The target is ABC-three component system middle component 2 from Curtobacterium, possibly just one domain of it. Its binding site spans several helices and neighbouring loops.

Target sequence: MRLLGTGLEASLRVMVALDVLQPERHSIDDLMVFDHLCMHSADFDGPESLHPALPLRAADLGARRAQVRTAVELLAHRGLAQLHPAADSIQVMAGLNTRSVVASLRASYLRDYRVRADWVRDGEFISTPERTSATLRDIVSTWSTIEGSIDDSD

The starting design, a 70-residue minibinder: SEEEKWQEQFIKDLKEAAIDQLKKVKKAKKKDKPKAKPLLRILLDLFLSFAKKYDHNFDIDFKEVRALLR

Here is the predicted structure of the unmutated complex.
Amino acid sequence: MRLLGTGLEASLRVMVALDVLQPERHSIDDLMVFDHLCMHSADFDGPESLHPALPLRAADLGARRAQVRTAVELLAHRGLAQLHPAADSIQVMAGLNTRSVVASLRASYLRDYRVRADWVRDGEFISTPERTSATLRDIVSTWSTIEGSIDDSD
Amino acid sequence: SEEEKWQEQFIKDLKEAAIDQLKKVKKAKKKDKPKAKPLLRILLDLFLSFAKKYDHNFDIDFKEVRALLR
Repeated sequence: MRLLGTGLEASLRVMVALDVLQPERHSIDDLMVFDHLCMHSADFDGPESLHPALPLRAADLGARRAQVRTAVELLAHRGLAQLHPAADSIQVMAGLNTRSVVASLRASYLRDYRVRADWVRDGEFISTPERTSATLRDIVSTWSTIEGSIDDSD
Repeated sequence: SEEEKWQEQFIKDLKEAAIDQLKKVKKAKKKDKPKAKPLLRILLDLFLSFAKKYDHNFDIDFKEVRALLR
């Protein structure tokens, strides 16, 4: 069920990401890249991946960005994310209760996600907009190389 | 199928976290309740969102919860 993995489950992952990244403010694209690396860390020489390798092709970026935006909106509605407008973007950071909510959860998946989130943060993959853009290109390019030049990569 | 494993794990975790926080609110001293209630409200709202979306049955007494959160 497509909505199963795009809304509520993604909101819990993004909540953990915001907790790890606080007090930093990040764009939706930053969070999209961060979340992808957390789930597929082995593709980038990180810890064992949480999910089977799945493509994130250029044609999929709009849907993935929308998934992350929905997750952020769900969190903000509950006070688990703060939204700060900037000139051409919305910047996102953890809410006041985010740390406490994350600390209350004991699911092994979220603990394993946190390990990857720490690794991604330490790798500085989203430390500047330029790094985020470069990392996103690497994500899309890696899949295109594996499947051969998939036509939608143009 | 893997998403179903994570779904059940998340719902169970949220329920347990909400129940644990409810117990803390009930036991908290009067001066500490205002600090404990926001966390309970958030955990319950997250749990109910997951339970409703996936038709998960639950046995939480909302009359009692509403009174405690007032």

Two binder helices cover a hydrophobic patch that includes target Leu8, Leu12, Leu80, Val101 and Leu105, bordered by the charged target residues Glu9, Arg78 and Arg106. All structures and binding outcomes here are computed, not measured.

Is the binder worse than the starting design with tyrosine in place of Asp13, methionine in place of Ala17 and leucine in place of Ile42? Yes, predicted binding is far worse, with no reliable pose. Asp13 normally hydrogen-bonds to the backbone of target Arg106 and Ala107, while Ala17 meets target Ser104 and Ile42 target Val101. Crowding is plausible, but no single swap can be blamed.

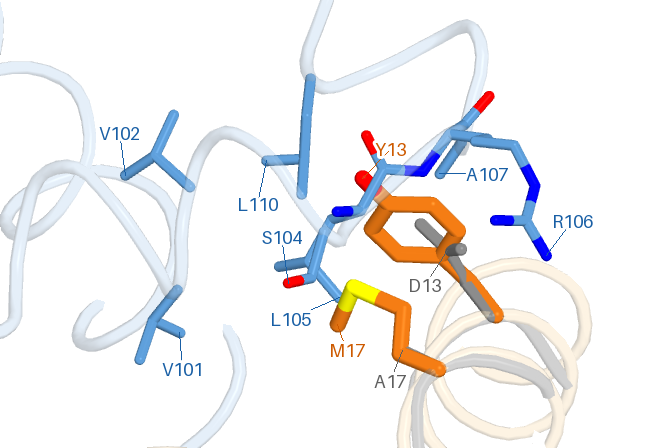
Tyr13 and Met17 overlaid on the earlier pose near target Ser104 and Arg106, with old side chains gray, new ones orange and target residues blue. In every panel, a dashed line is a polar contact in that particular model; a bond that most other predictions lack is treated as absent in the text.

Do histidine in place of Gln9, valine in place of Leu46 and aspartate in place of Tyr54 improve the fit? No, modelled binding worsens sharply. Position 9 loses its hydrogen bonds to target Ser108 and Tyr109, the shorter valine misses target Leu80, and position 54 lets go of target Glu9. The whole binder also shifts.

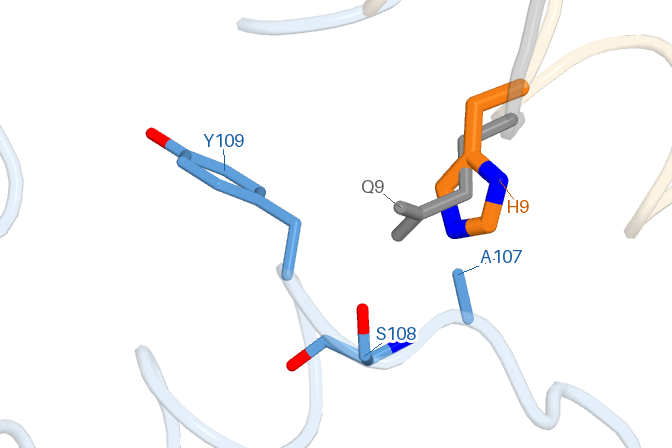
Histidine in place of Gln9, beside target Ala107, Ser108 and Tyr109.

Does histidine in place of Tyr54 make binding stronger, weaker or no different? Far weaker, by prediction, and the binder's placement becomes uncertain. Tyrosine hydrogen-bonds to target Glu9 in the starting design, and the shorter histidine may not reach it.

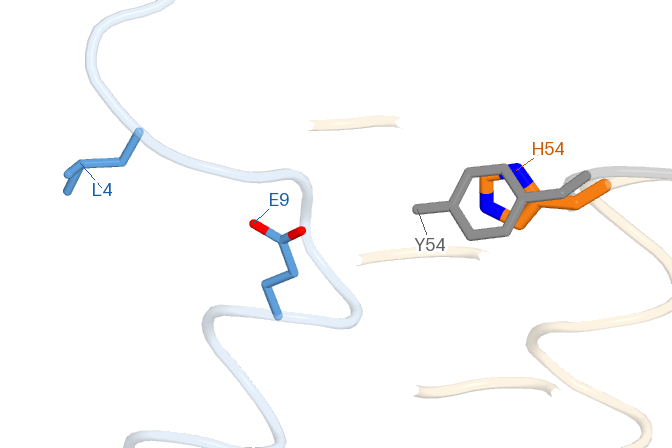
Histidine in place of Tyr54, with target Leu4 and Glu9.

Is the binder worse with leucine in place of Phe10? No, it is predicted to bind better, and this design becomes the current lead. Leucine keeps the contacts with target Glu9, Leu12, Tyr109 and Leu110, and trades target Ala107 for Leu8. Binder Phe50 also repacks, reaching target Leu74. A smaller hydrophobic side chain may settle into this patch more easily than a ring.

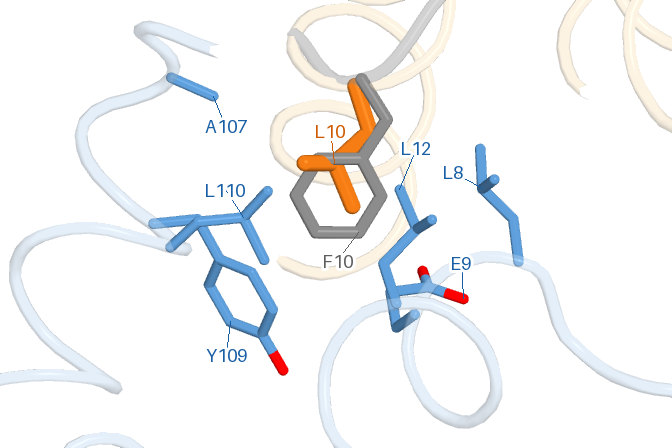
Leucine in place of Phe10, among target Leu8, Leu12, Tyr109 and Leu110.

Does alanine in place of Leu46 improve complementarity? No, predicted binding falls far below the current lead's, and no dependable pose emerges. Leucine rests against target Arg78 and Leu80, filling a space that a lone methyl group probably leaves empty.

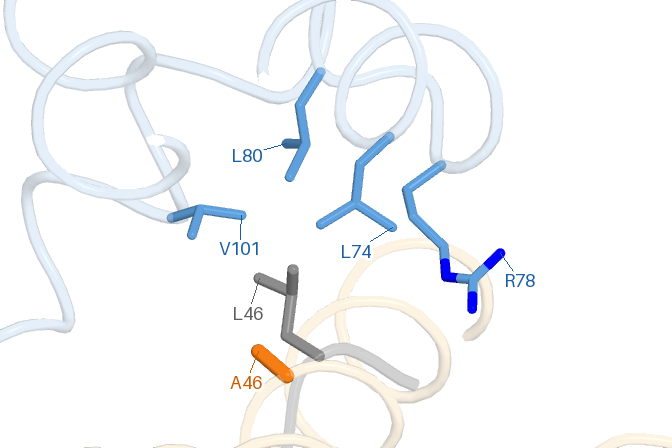
Alanine in place of Leu46, facing target Arg78 and Leu80.

Is binding stronger, weaker or unchanged with glutamate in place of Gln9, valine in place of Ile11 and glutamate in place of Leu46? Much weaker, as computed, with no settled pose. Glutamate cannot donate hydrogen bonds as Gln9 can near target Ser108, and at position 46 it would put charge against hydrophobic target Leu80. Trimming Ile11, which touches target Leu8, could also contribute.

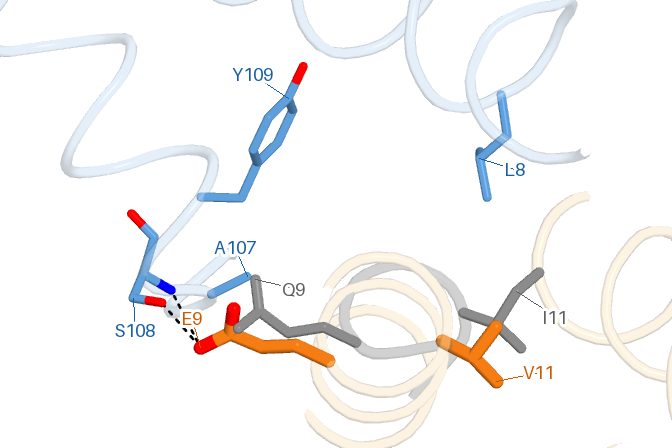
Glutamate in place of Gln9 and valine in place of Ile11, with target Leu8 and Ser108.

Does the binder fare worse with tyrosine in place of Leu14, lysine in place of Ala17 and proline in place of Phe50? Yes, far worse in the prediction, which cannot place it reliably. The larger side chains may crowd target Leu105 and Ser104, while proline removes the ring lying against target Leu8 and Leu74 and may distort the second helix.

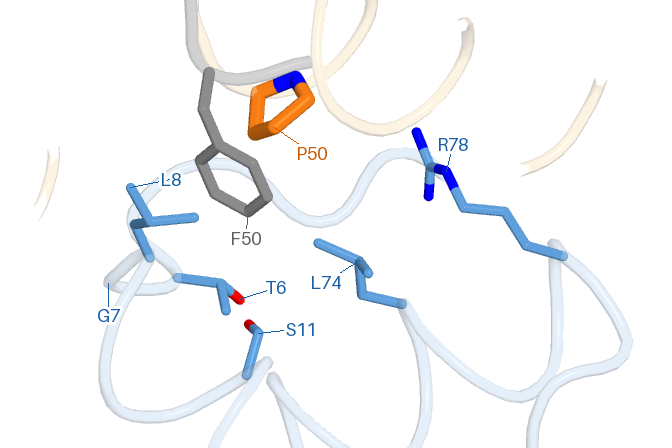
Proline in place of Phe50, overlaid on the earlier pose near target Leu8 and Leu74.

Is the fit improved by histidine in place of Glu3, lysine in place of Asp20 and tryptophan in place of Leu39? No, expected binding drops steeply and the pose is uncertain. Glu3 only grazes target Glu9, so the other swaps are likelier causes. Lysine reverses a charge paired with target Arg106, and tryptophan may be too bulky against target Ser100 and Val101.

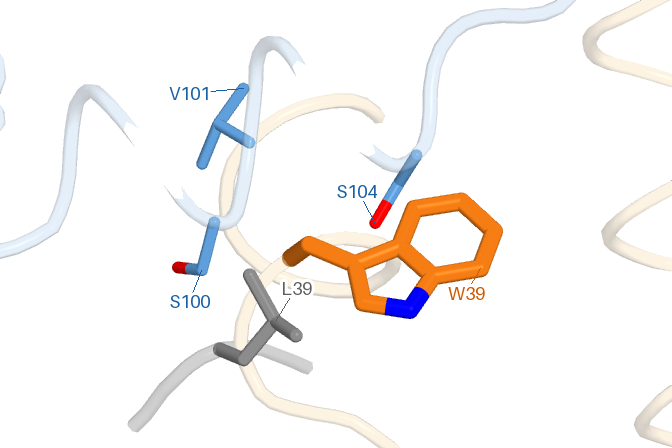
Tryptophan in place of Leu39, near target Ser100, Val101 and Ser104.

Does glutamate in place of Lys53 strengthen binding, weaken it or neither? Neither, by prediction. Lys53 has no lasting target contact in the current lead, and glutamate gains none, which probably explains why the charge matters little.

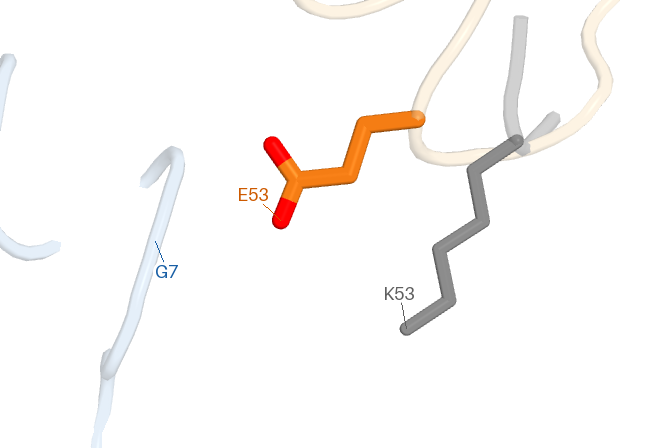
Glutamate in place of Lys53, with target Gly7.

Is the design worse than the current lead with methionine in place of Ala17? Yes, modelled binding is far worse. Alanine touches only target Ser104, and methionine adds target Val101 and Leu105. However, the binder shifts, and its Gln9 loses hydrogen bonds to target Ser108 and Tyr109. Extra bulk here seems to pry apart contacts elsewhere.

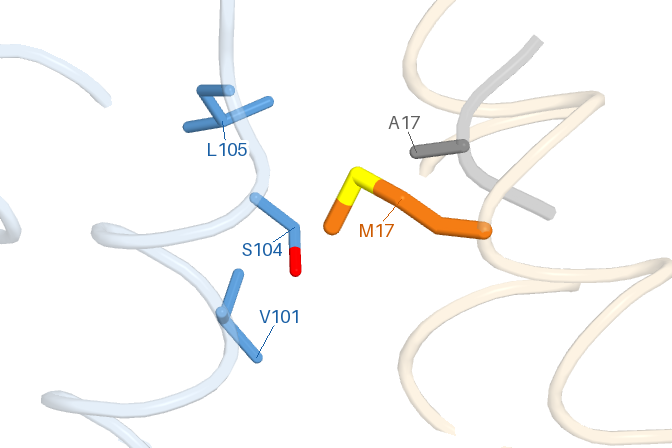
Methionine in place of Ala17, against target Val101, Ser104 and Leu105.

Does proline in place of Ile11 improve the interface? No, predicted binding worsens. Proline still touches target Leu8, but the binder's neighbouring Leu10 no longer does. Lacking a backbone amide hydrogen, proline probably disturbs the first helix.

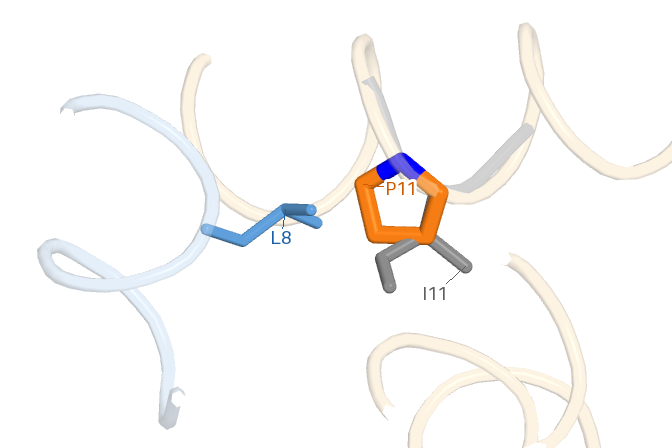
Proline in place of Ile11, beside target Leu8.

Does methionine in place of Trp6 give a stronger, weaker or similar binder? A similar one, as computed. Contact with target His51 disappears while that with target Tyr109 stays, suggesting that the large ring is dispensable.

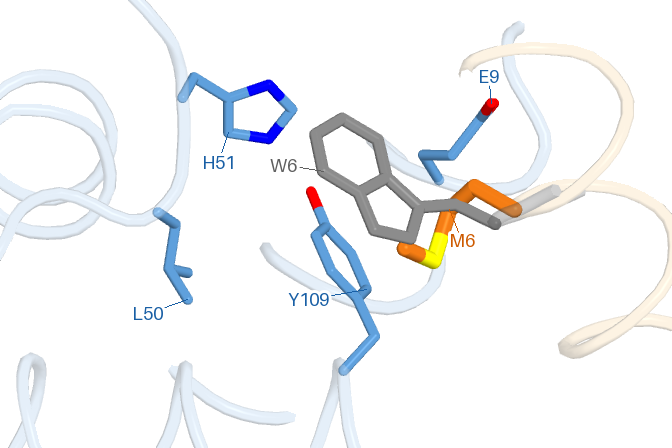
Methionine in place of Trp6, with target His51 and Tyr109.

Does binding suffer with methionine in place of Leu39, glutamate in place of Asp45 and alanine in place of Ser49? No, it is predicted to stay about level. Position 39 keeps target Ser100 but loses target Val101, and positions 45 and 49 merely brush target Arg78 before and after. The current lead stands.

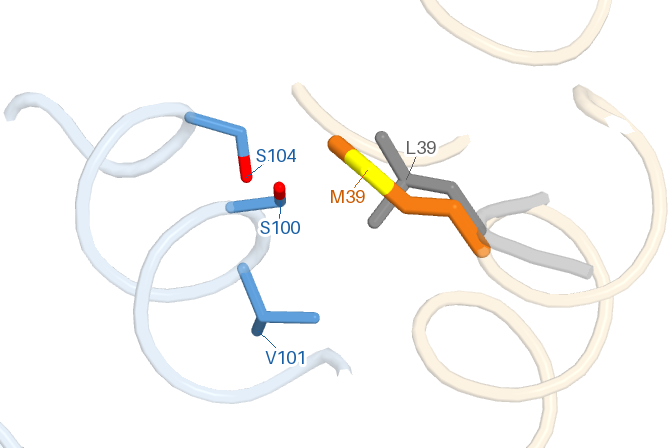
Methionine in place of Leu39, near target Ser100 and Val101.

Does proline in place of Asp20 make a better match to the target? No, computed binding worsens. The salt bridge to target Arg106 vanishes, the binder moves, and its Gln9 loses hydrogen bonds. Either the missing charge or a strained helix could be responsible.

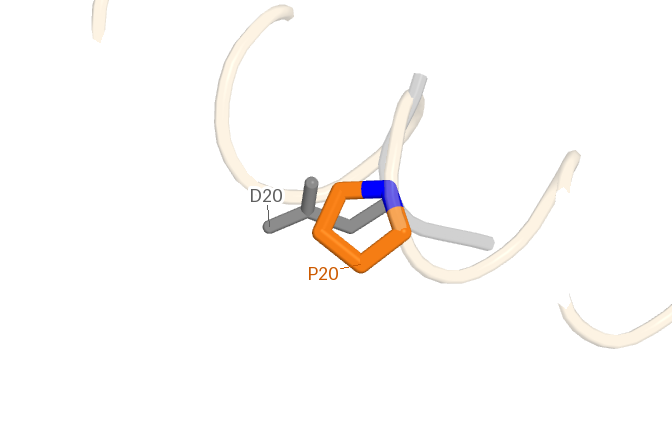
Proline in place of Asp20, with the old binder overlaid on the new pose.

Is binding stronger, weaker or unchanged with arginine in place of Glu3, serine in place of Asp45 and histidine in place of Tyr54? Stronger, by prediction, and all three swaps join the current lead. Arginine replaces a like charge near target Glu9 with a salt bridge, and serine turns a glancing contact with target Arg78 into a hydrogen bond. Either may drive the gain. Tyr54 is already disengaged from target Glu9 in the Leu10 design, which may be why histidine, also without a steady contact, is now tolerated.

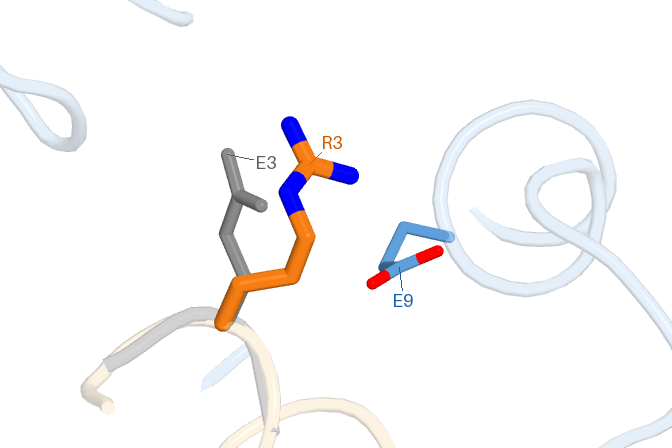
Arginine in place of Glu3, beside target Glu9.

Is the binder worse with lysine in place of Arg3 and leucine in place of both Ser49 and Lys52? Yes, it is expected to bind worse. Lys3 loses the salt bridge to target Glu9 and sits near target Arg2, where repulsion is plausible. Leu49 gains contact with target Leu74, while position 52 stays out of the interface.

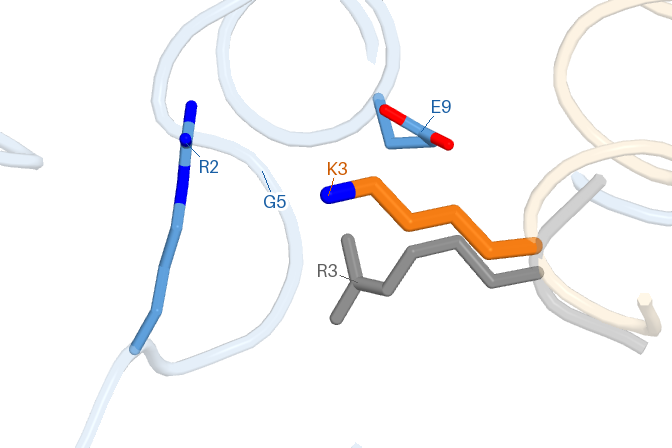
Lysine in place of Arg3, with target Arg2 and Glu9.

Do histidine in place of Gln7, serine in place of Asp13 and glutamate in place of Lys53 improve complementarity? No, modelled binding is essentially unchanged. Position 7 trades a hydrogen bond with target Glu9 for contact with target Leu8, and position 53 remains free. Serine keeps the hydrogen bond to the backbone of target Arg106, perhaps enough to stand in for aspartate.

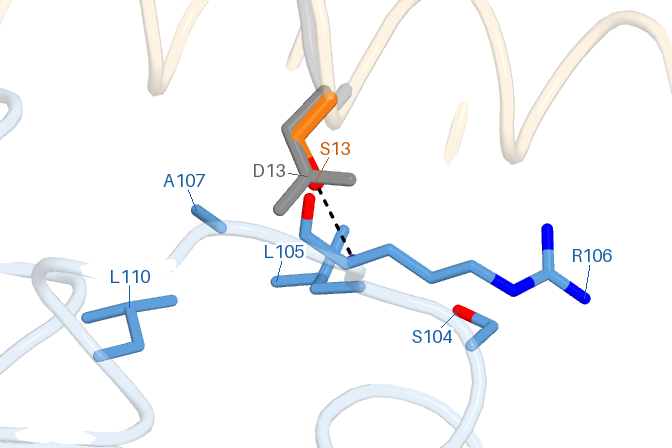
Serine in place of Asp13, beside target Arg106 and Ala107.

Do asparagine in place of both Arg3 and Leu39 and methionine in place of Leu46 strengthen binding, weaken it or neither? Neither, in the prediction. The salt bridge to target Glu9 goes, but Asn39 hydrogen-bonds to target Asn97 and Ser100, and Met46 exchanges target Leu80 for Leu12. Gains and losses may cancel.

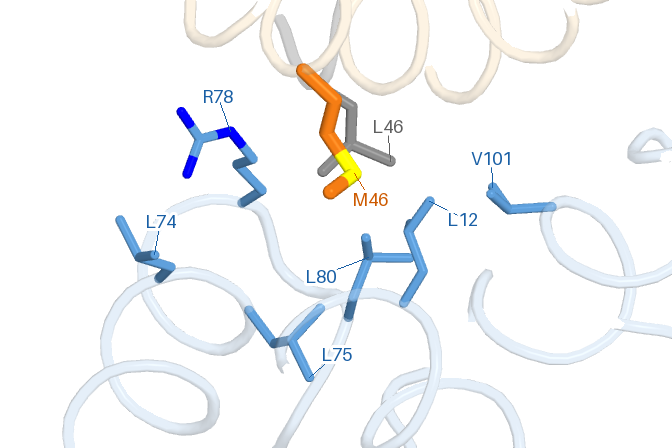
Methionine in place of Leu46, among target Leu12, Arg78 and Leu80.

Is the design worse with lysine in place of Ile11 and tyrosine in place of both Leu46 and Phe47? No, predicted binding is about the same. Tyr46 keeps leucine's contacts, adds target Leu12, Leu74 and Leu75, and hydrogen-bonds to target Ser11. Binder Gln7 and Gln9 lose hydrogen bonds, possibly offsetting this. Positions 11 and 47 make little or no contact either way.

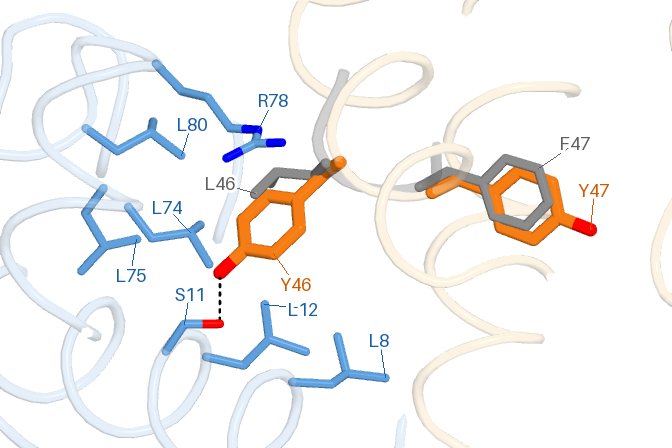
Tyrosine in place of Leu46 and Phe47, with target Ser11, Leu12, Leu74 and Arg78.

The best design overall, predicted to bind better than the start, carries Arg3, Leu10, Ser45 and His54: SEREKWQEQLIKDLKEAAIDQLKKVKKAKKKDKPKAKPLLRILLSLFLSFAKKHDHNFDIDFKEVRALLR

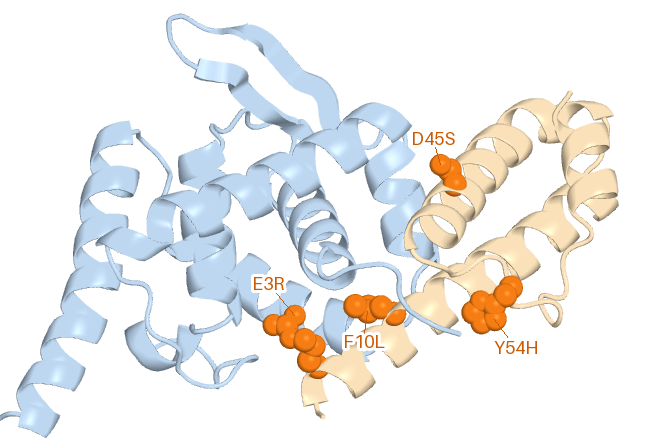
The final complex, with the target pale blue, the binder pale orange and side chains that differ from the start as orange spheres.

What does this target want from a binder? The predictions favor a hydrophobic core, with leucine at binder position 10 against target Leu8, Leu12 and Tyr109, supported by binder Leu14, Ile42 and Phe50. Position 46 appears to need a sizeable, uncharged side chain near target Arg78: leucine serves, and methionine or tyrosine is tolerated alongside other swaps. Position 17, against target Ser104, does best staying small.

Around that core, the favored design pairs binder Gln9 with target Ser108 and Tyr109, and a small polar residue at position 13 with the backbone of target Arg106. It also sets Arg3 against target Glu9 and Ser45 against target Arg78, though neither is tested alone. The predictions argue against bulk at position 17, alanine at 46, proline within the helices, and replacing Tyr54 while it still holds target Glu9.